# Editing a nanobody against a Sphingomonadales UPF0235 protein

The target is the UPF0235 protein EOP61_35650 from Sphingomonadales, possibly just one domain of it. The site considered here combines a helix near the C-terminus, its flanking loops, and the N-terminal segment with its short strand.

Target sequence: MTAWSIVPDGITLAVRASPKAGRDWLTVKLTAAPSDGAANHALVRLLARSLGVAKRDVTLASGATSRLKRLHISGDPATLAAALTRITEGKA

Starting nanobody: QVQLQESGGGLVQPGGSLRLSCAASGSLSNIDLMGWYRQAPGKQRELVAAISFFGKTFYADSVKGRFTISRDNAKNTVYLQMNSLKPEDTAVYYCTAIGYYDTRQYWGQGTQVTVSS

Predicted structure:
Amino acid sequence: MTAWSIVPDGITLAVRASPKAGRDWLTVKLTAAPSDGAANHALVRLLARSLGVAKRDVTLASGATSRLKRLHISGDPATLAAALTRITEGKA
Amino acid sequence: QVQLQESGGGLVQPGGSLRLSCAASGSLSNIDLMGWYRQAPGKQRELVAAISFFGKTFYADSVKGRFTISRDNAKNTVYLQMNSLKPEDTAVYYCTAIGYYDTRQYWGQGTQVTVSS
């Protein structure tokens, strides 16, 4: 029961595009143009910046037209997990 | 600098259990994430489990429901309880830690786990 999973070459993340009381990632607020493609690009850019990885290392795995999206982040899983916890736990 | 010392490895029959421990020493003021990698002969090292300072856990799919990671921040020690062990769990298990501010990754020397029928 987690918003993320470890895979051999990185992690996968579940992200919601709207507010939700939850066990998982908070809502990601995007300022990109209203098309589905622009919002997906903005999400990829935001996550790459936040996790300190290149945009090419962030791939939308599913949910291109859905508010619930899954992404794959390529890289060392422990390093990515540490960056992730800094974002989610350091916001307190 | 941080030094990591693993213990608890060994030989066990399939279905058995082991508990790994890893104690950190040295400049410990801000260790963020601690965890375990494993490497079987001829395979790439893979992350098995990790736990943040505040207790958020991460598991590889292959060990979910069988392994439990926990952490005692007062002792700067991470534990891996490994239940229902399978031959495919056979590997050298390496402790790792990531510093919060320096983002460096530190490694232990490894402890062998062998699951043999």

All structures and binding effects here are computed from modelled interfaces rather than measured. Residues are numbered sequentially along each chain, not by an antibody scheme. Each design is compared with the parent, the best design so far. The first parent is the starting nanobody, which has no reliably modelled position on the target.

## F54W/Y100L

Q: What happens with tryptophan at the binder's position 54, in CDR2, and leucine at 100, in CDR3?

A: The design ranks lower. One ring grows and another is lost, but neither this design nor its parent docks convincingly, so contacts offer no explanation.

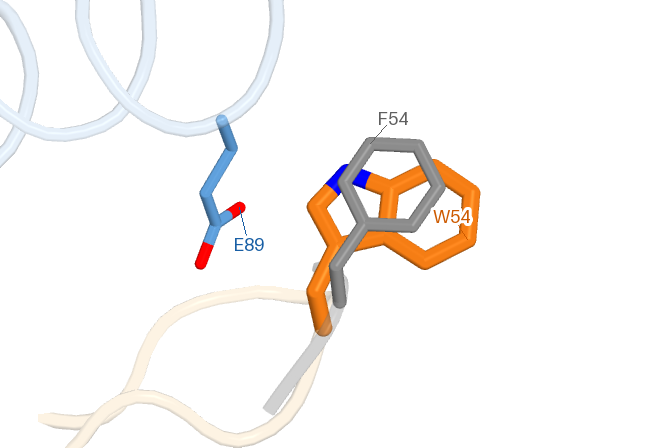
F54W near target Glu89, with the old side chain gray, the new one orange and target residues blue. Throughout, dashed lines are the polar contacts of just the one model drawn; the discussion ignores those that don't recur across predictions.

## D32K/T103I

Q: How does a charge reversal in CDR1 fare alongside a hydrophobic CDR3 residue?

A: Computed binding goes down. The pose stays uncertain, and the loss cannot be assigned to either edit.

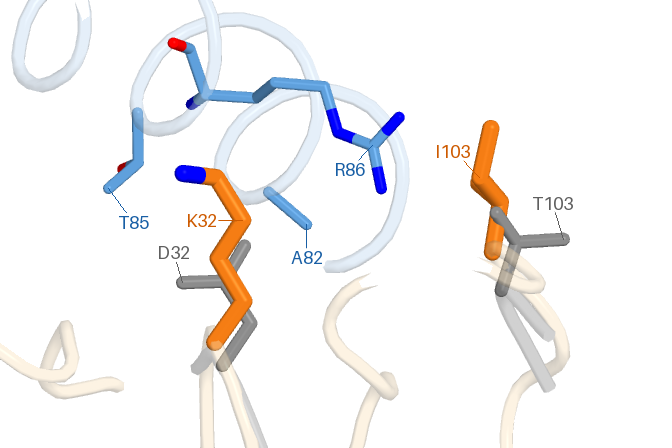
D32K/T103I with target Ala82, Thr85 and Arg86.

## Y59I/Y100I

Q: What if tyrosines in CDR2 and CDR3 both become isoleucine?

A: This comes out behind in the prediction. Two aromatic rings and their hydroxyls go, with no dependable interface to show why that matters.

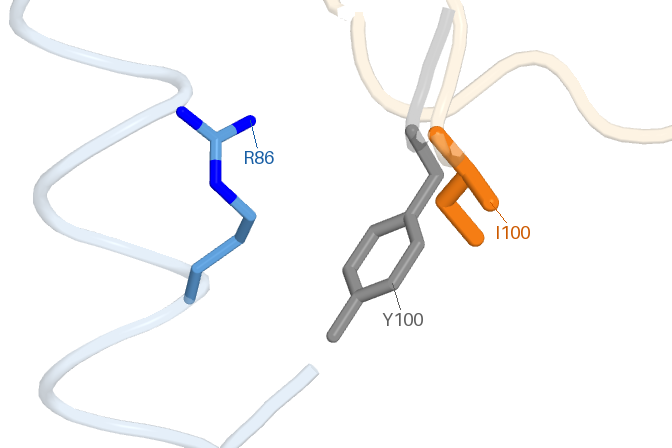
Y100I beside target Arg86.

## S52R

Q: What does arginine do in place of CDR2's small Ser52?

A: The nanobody is expected to be a weaker binder. Its placement remains too uncertain to identify partners for the long, charged side chain.

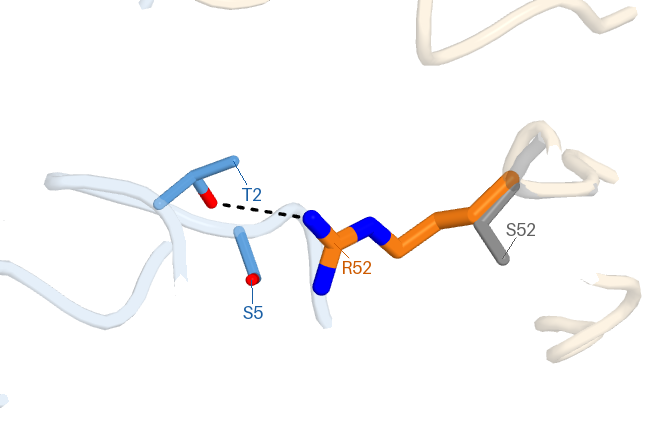
S52R near target Thr2 and Ser5, with the old binder laid onto the new pose.

## S52T/Y100F

Q: How about adding a methyl group at 52 and removing the hydroxyl at 100?

A: The pair ranks lower and again yields no trustworthy pose. The starting nanobody remains the parent.

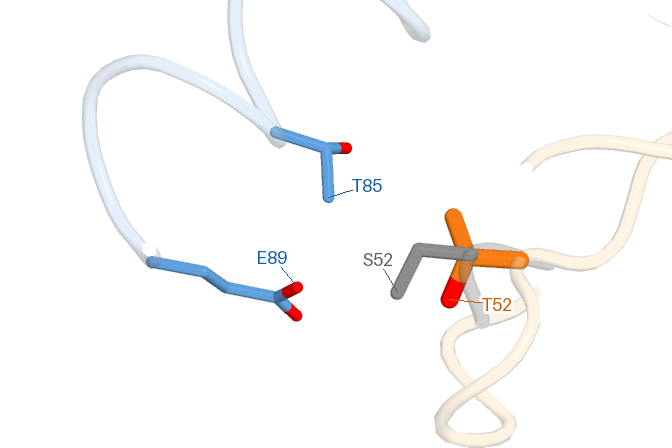
S52T with target Thr85 and Glu89.

## D32I

Q: What follows when CDR1's Asp32 becomes isoleucine?

A: Computed binding goes up, and D32I is carried forward. The nanobody now has a defined pose, with Ile32 against Thr85 and Arg86 on the target's helix. A branched hydrocarbon plausibly suits threonine's methyl group and arginine's aliphatic stem, and avoids the cost of burying a charge.

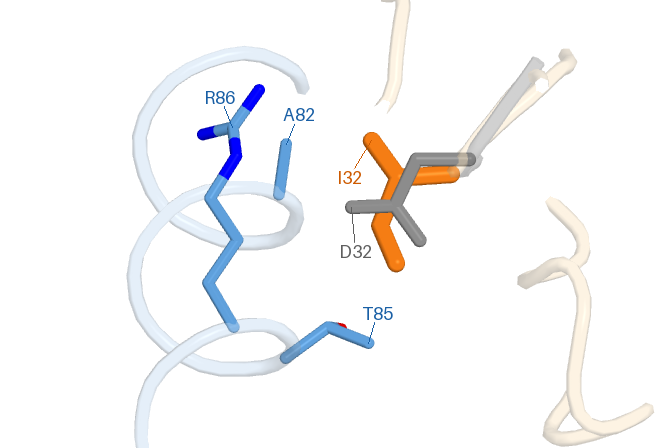
D32I with target Ala82, Thr85 and Arg86.

## F58N/T103M

Q: What comes of asparagine at 58 in CDR2 together with methionine at 103 in CDR3?

A: The design comes out ahead in the prediction and becomes the parent. Like phenylalanine, Asn58 rests on target Trp4 and Ile6, but it adds hydrogen bonds to Thr2 and the Trp4 backbone. Where Thr103 only grazed target Arg86, the longer Met103 lies across Ala82, Ala83 and Arg86.

Binder Ile32 also gains target Ala82 and binder Lys56 gains Thr2, while binder Gly99 loses its backbone hydrogen bond to Arg86. Either edit could account for the improvement.

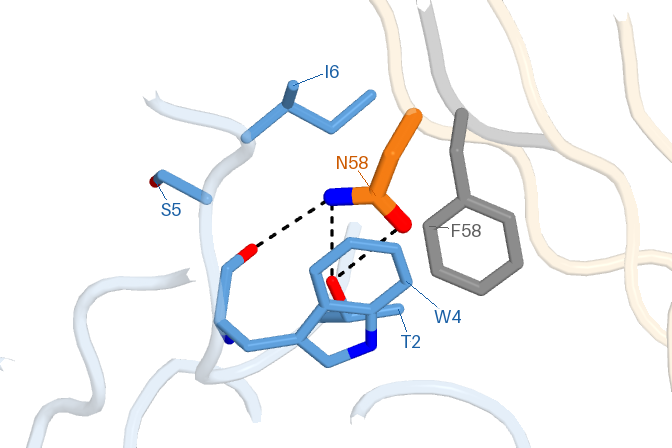
F58N with target Thr2, Trp4, Ser5 and Ile6.

## N58I/I98V

Q: What if position 58 turns hydrophobic while CDR3's Ile98 shortens to valine?

A: A weaker binder is predicted. Ile58 still touches target Trp4 and Ile6, but its side chain cannot make the two hydrogen bonds. Val98 keeps only Ala82 of the helix residues Ala78, Thr79 and Ala82, and the binder's framework Leu47 loses Ala78. Both polar and packing losses may contribute.

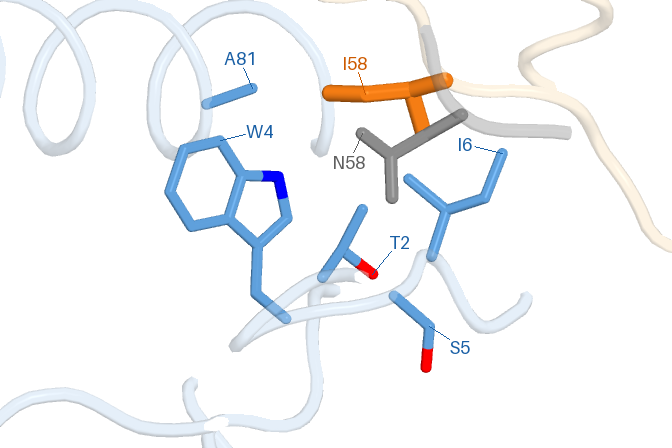
N58I with target Thr2, Trp4, Ile6 and Ala81.

## I98S/Y100R

Q: How do serine at 98 and arginine at 100 perform in CDR3?

A: They rank below the parent. Ser98 merely brushes target Ala78 and Ala82, and binder Met103 loses Ala82 and Ala83. Arg100 retains the backbone hydrogen bond to target Arg86 but not tyrosine's packing on Arg86 and Gly90. Binder Gly99 regains its bond to Arg86, which apparently does not offset the thinner coverage of the helix.

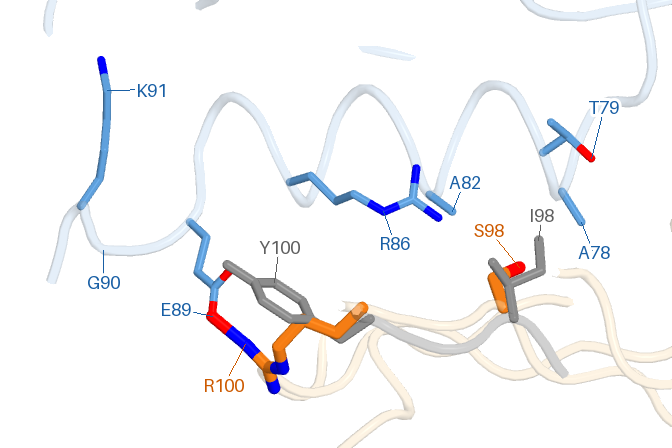
I98S/Y100R with target Ala78, Thr79, Ala82, Arg86 and Gly90.

## I32E

Q: What is the effect of glutamate at the binder's position 32?

A: Computed binding drops sharply. Glu32 touches target Ala82 and Thr85 just as isoleucine does, while binder Phe54 loses Thr85. No salt bridge forms with nearby Arg86, so the likely cost is an unpaired charge on a largely nonpolar patch.

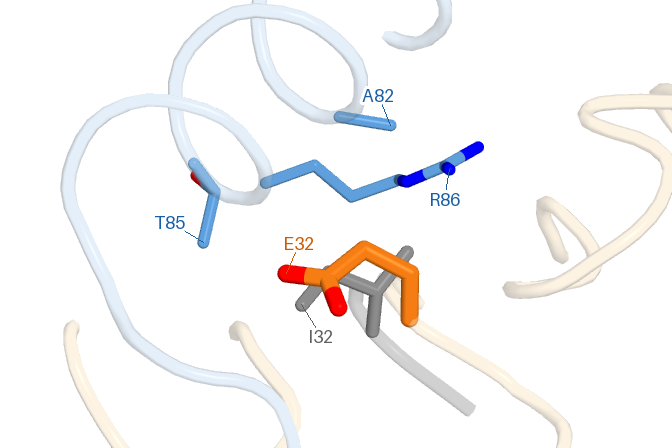
I32E with target Ala82, Thr85 and Arg86.

## S52R

Q: How does arginine at 52 fare in the current parent?

A: It ranks far lower. Ser52 scarcely reaches target Thr85, whereas Arg52 packs against Trp4 and Thr85 and forms a salt bridge with Glu89. However, binder Phe54 loses Thr85, Lys56 loses Thr2, and Asn58 loses its hydrogen bond to Thr2. The bulky arginine seems to make its contacts at the expense of the rest of CDR2.

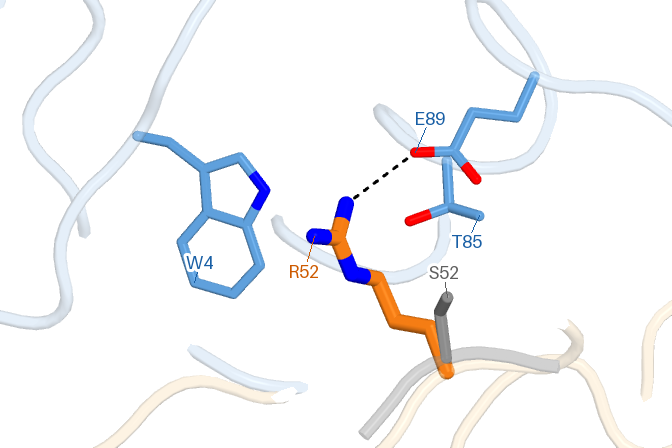
S52R with target Trp4, Thr85 and Glu89.

## N58F/Y100W

Q: What happens with phenylalanine back at 58 and tryptophan at 100?

A: The design falls behind in the prediction. Trp100 reproduces tyrosine's contacts with target Arg86 and Gly90. Phe58 keeps Trp4 and Ile6 but forfeits both hydrogen bonds, and binder Lys56 shifts from Thr2 to Trp4. This suggests that asparagine's amide matters, though the paired edit leaves doubt.

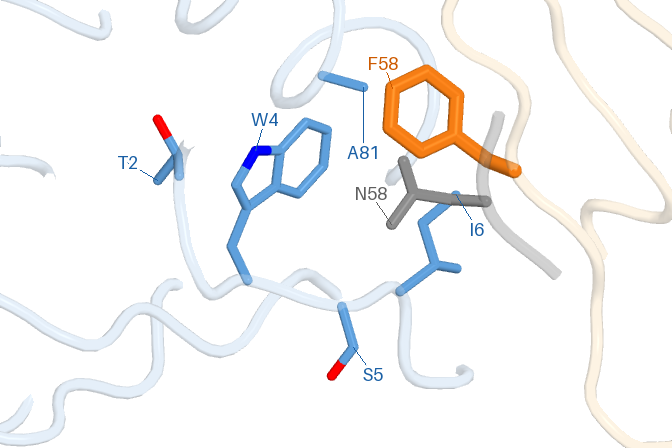
N58F with target Thr2, Trp4, Ile6 and Ala81.

## F54Y/Y100R

Q: What about a hydroxyl on the ring at 54, combined with arginine at 100?

A: The nanobody is expected to be a stronger binder, and both edits are kept. Tyr54 sits on target Thr85 and Glu89 as phenylalanine did. Arg100 makes only a glancing contact with Arg86, giving up tyrosine's backbone hydrogen bond and packing, and binder Met103 loses Ala83. These contacts do not explain the gain. They do suggest that Y100R is tolerable with Ile98 intact.

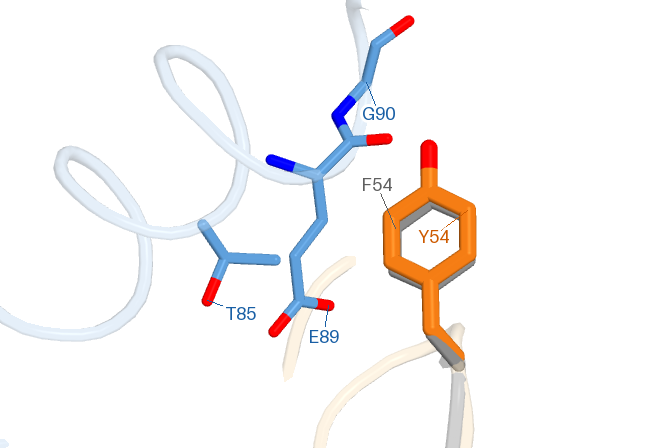
F54Y with target Thr85, Glu89 and Gly90.

## S52L/Y59R

Q: How does CDR2 respond to leucine at 52 and arginine at 59?

A: Computed binding is about level, so the parent stays. In this parent Ser52 hydrogen-bonds to target Glu89, while Leu52 only skims Trp4 and Thr85. Position 59 hardly touches target Ile6 either way. Binder Phe53 replaces Tyr54 on Thr85, and binder Gln105 loses a hydrogen bond to Asp76. The contacts rearrange without a clear net effect.

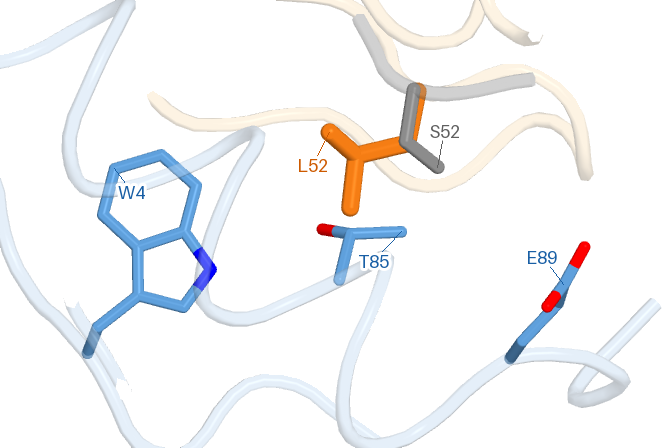
S52L with target Trp4, Thr85 and Glu89.

## Y59W/T96M

Q: What do larger side chains do at 59 in CDR2 and 96 in CDR3?

A: The design comes out far behind in the prediction. Trp59 stays marginal to target Ile6, and Met96 packs against Ala78, which threonine only grazed. Crowding is possible, but the contacts do not account for so large a fall.

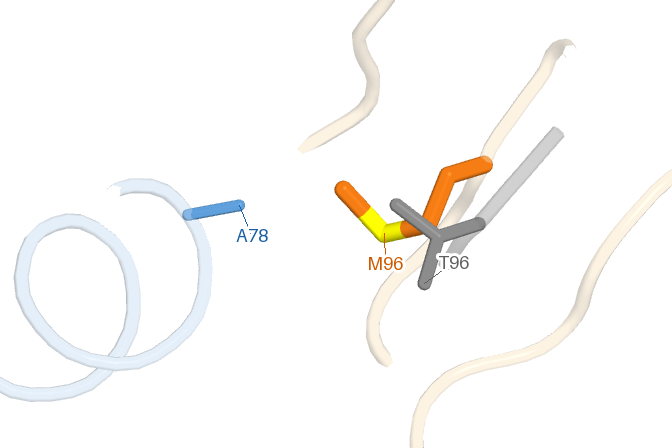
T96M beside target Ala78.

## S52T/F53L

Q: What results from threonine at 52 and leucine at 53 in CDR2?

A: The pair ranks higher and is kept. Thr52 trades serine's hydrogen bond to target Glu89 for packing on Thr85. Neither residue at 53 holds a steady contact with the target. Binder Lys56 gains hydrogen bonds to the backbone of target Gly90 and Lys91, so the edits may reposition the loop, though their shares cannot be separated.

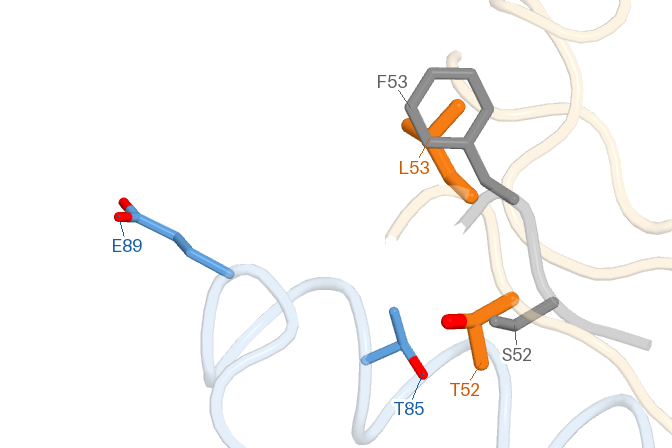
S52T/F53L with target Thr85 and Glu89.

## The resulting nanobody

The best design overall carries D32I/S52T/F53L/F54Y/F58N/Y100R/T103M. It ranks far above the start, and its interface is predicted with confidence.

Final sequence: QVQLQESGGGLVQPGGSLRLSCAASGSLSNIILMGWYRQAPGKQRELVAAITLYGKTNYADSVKGRFTISRDNAKNTVYLQMNSLKPEDTAVYYCTAIGRYDMRQYWGQGTQVTVSS

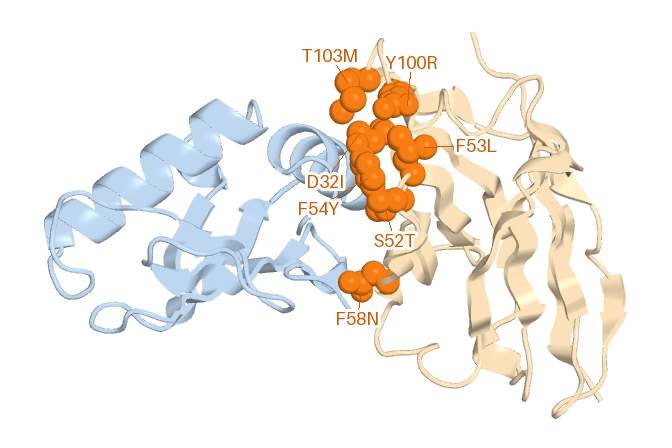
The final complex, with the target pale blue, the binder pale orange and side chains that differ from the start as orange spheres.

## What this target wants

The predictions favor hydrophobic coverage of the target's alanine-rich helix. Binder Ile32, the best-isolated case, lies on Ala82, Thr85 and Arg86, while Leu33, Ile98 and Met103 cover neighboring parts of the helix. The framework contributes too: Tyr37 hydrogen-bonds to target Asp76 and the Ala78 backbone, and Leu47 contacts Ile6, Pro77 and Ala78.

Around that patch, they favor well-placed polar groups in the binder's CDR2: Asn58 bonding to target Thr2 and the Trp4 backbone, and Lys56 reaching the Gly90 and Lys91 backbone. Compact Thr52 and aromatic Tyr54 meet target Thr85. Binder positions 53, 59 and 100 end with little direct role.

The predictions argue against a charge at binder position 32 and arginine at 52. Less certainly, since these edits came in pairs, they disfavor shrinking Ile98, replacing Asn58 with a hydrophobic residue, and enlarging 59 and 96 together. An added contact, even a salt bridge, is a poor bargain when its neighbors lose theirs.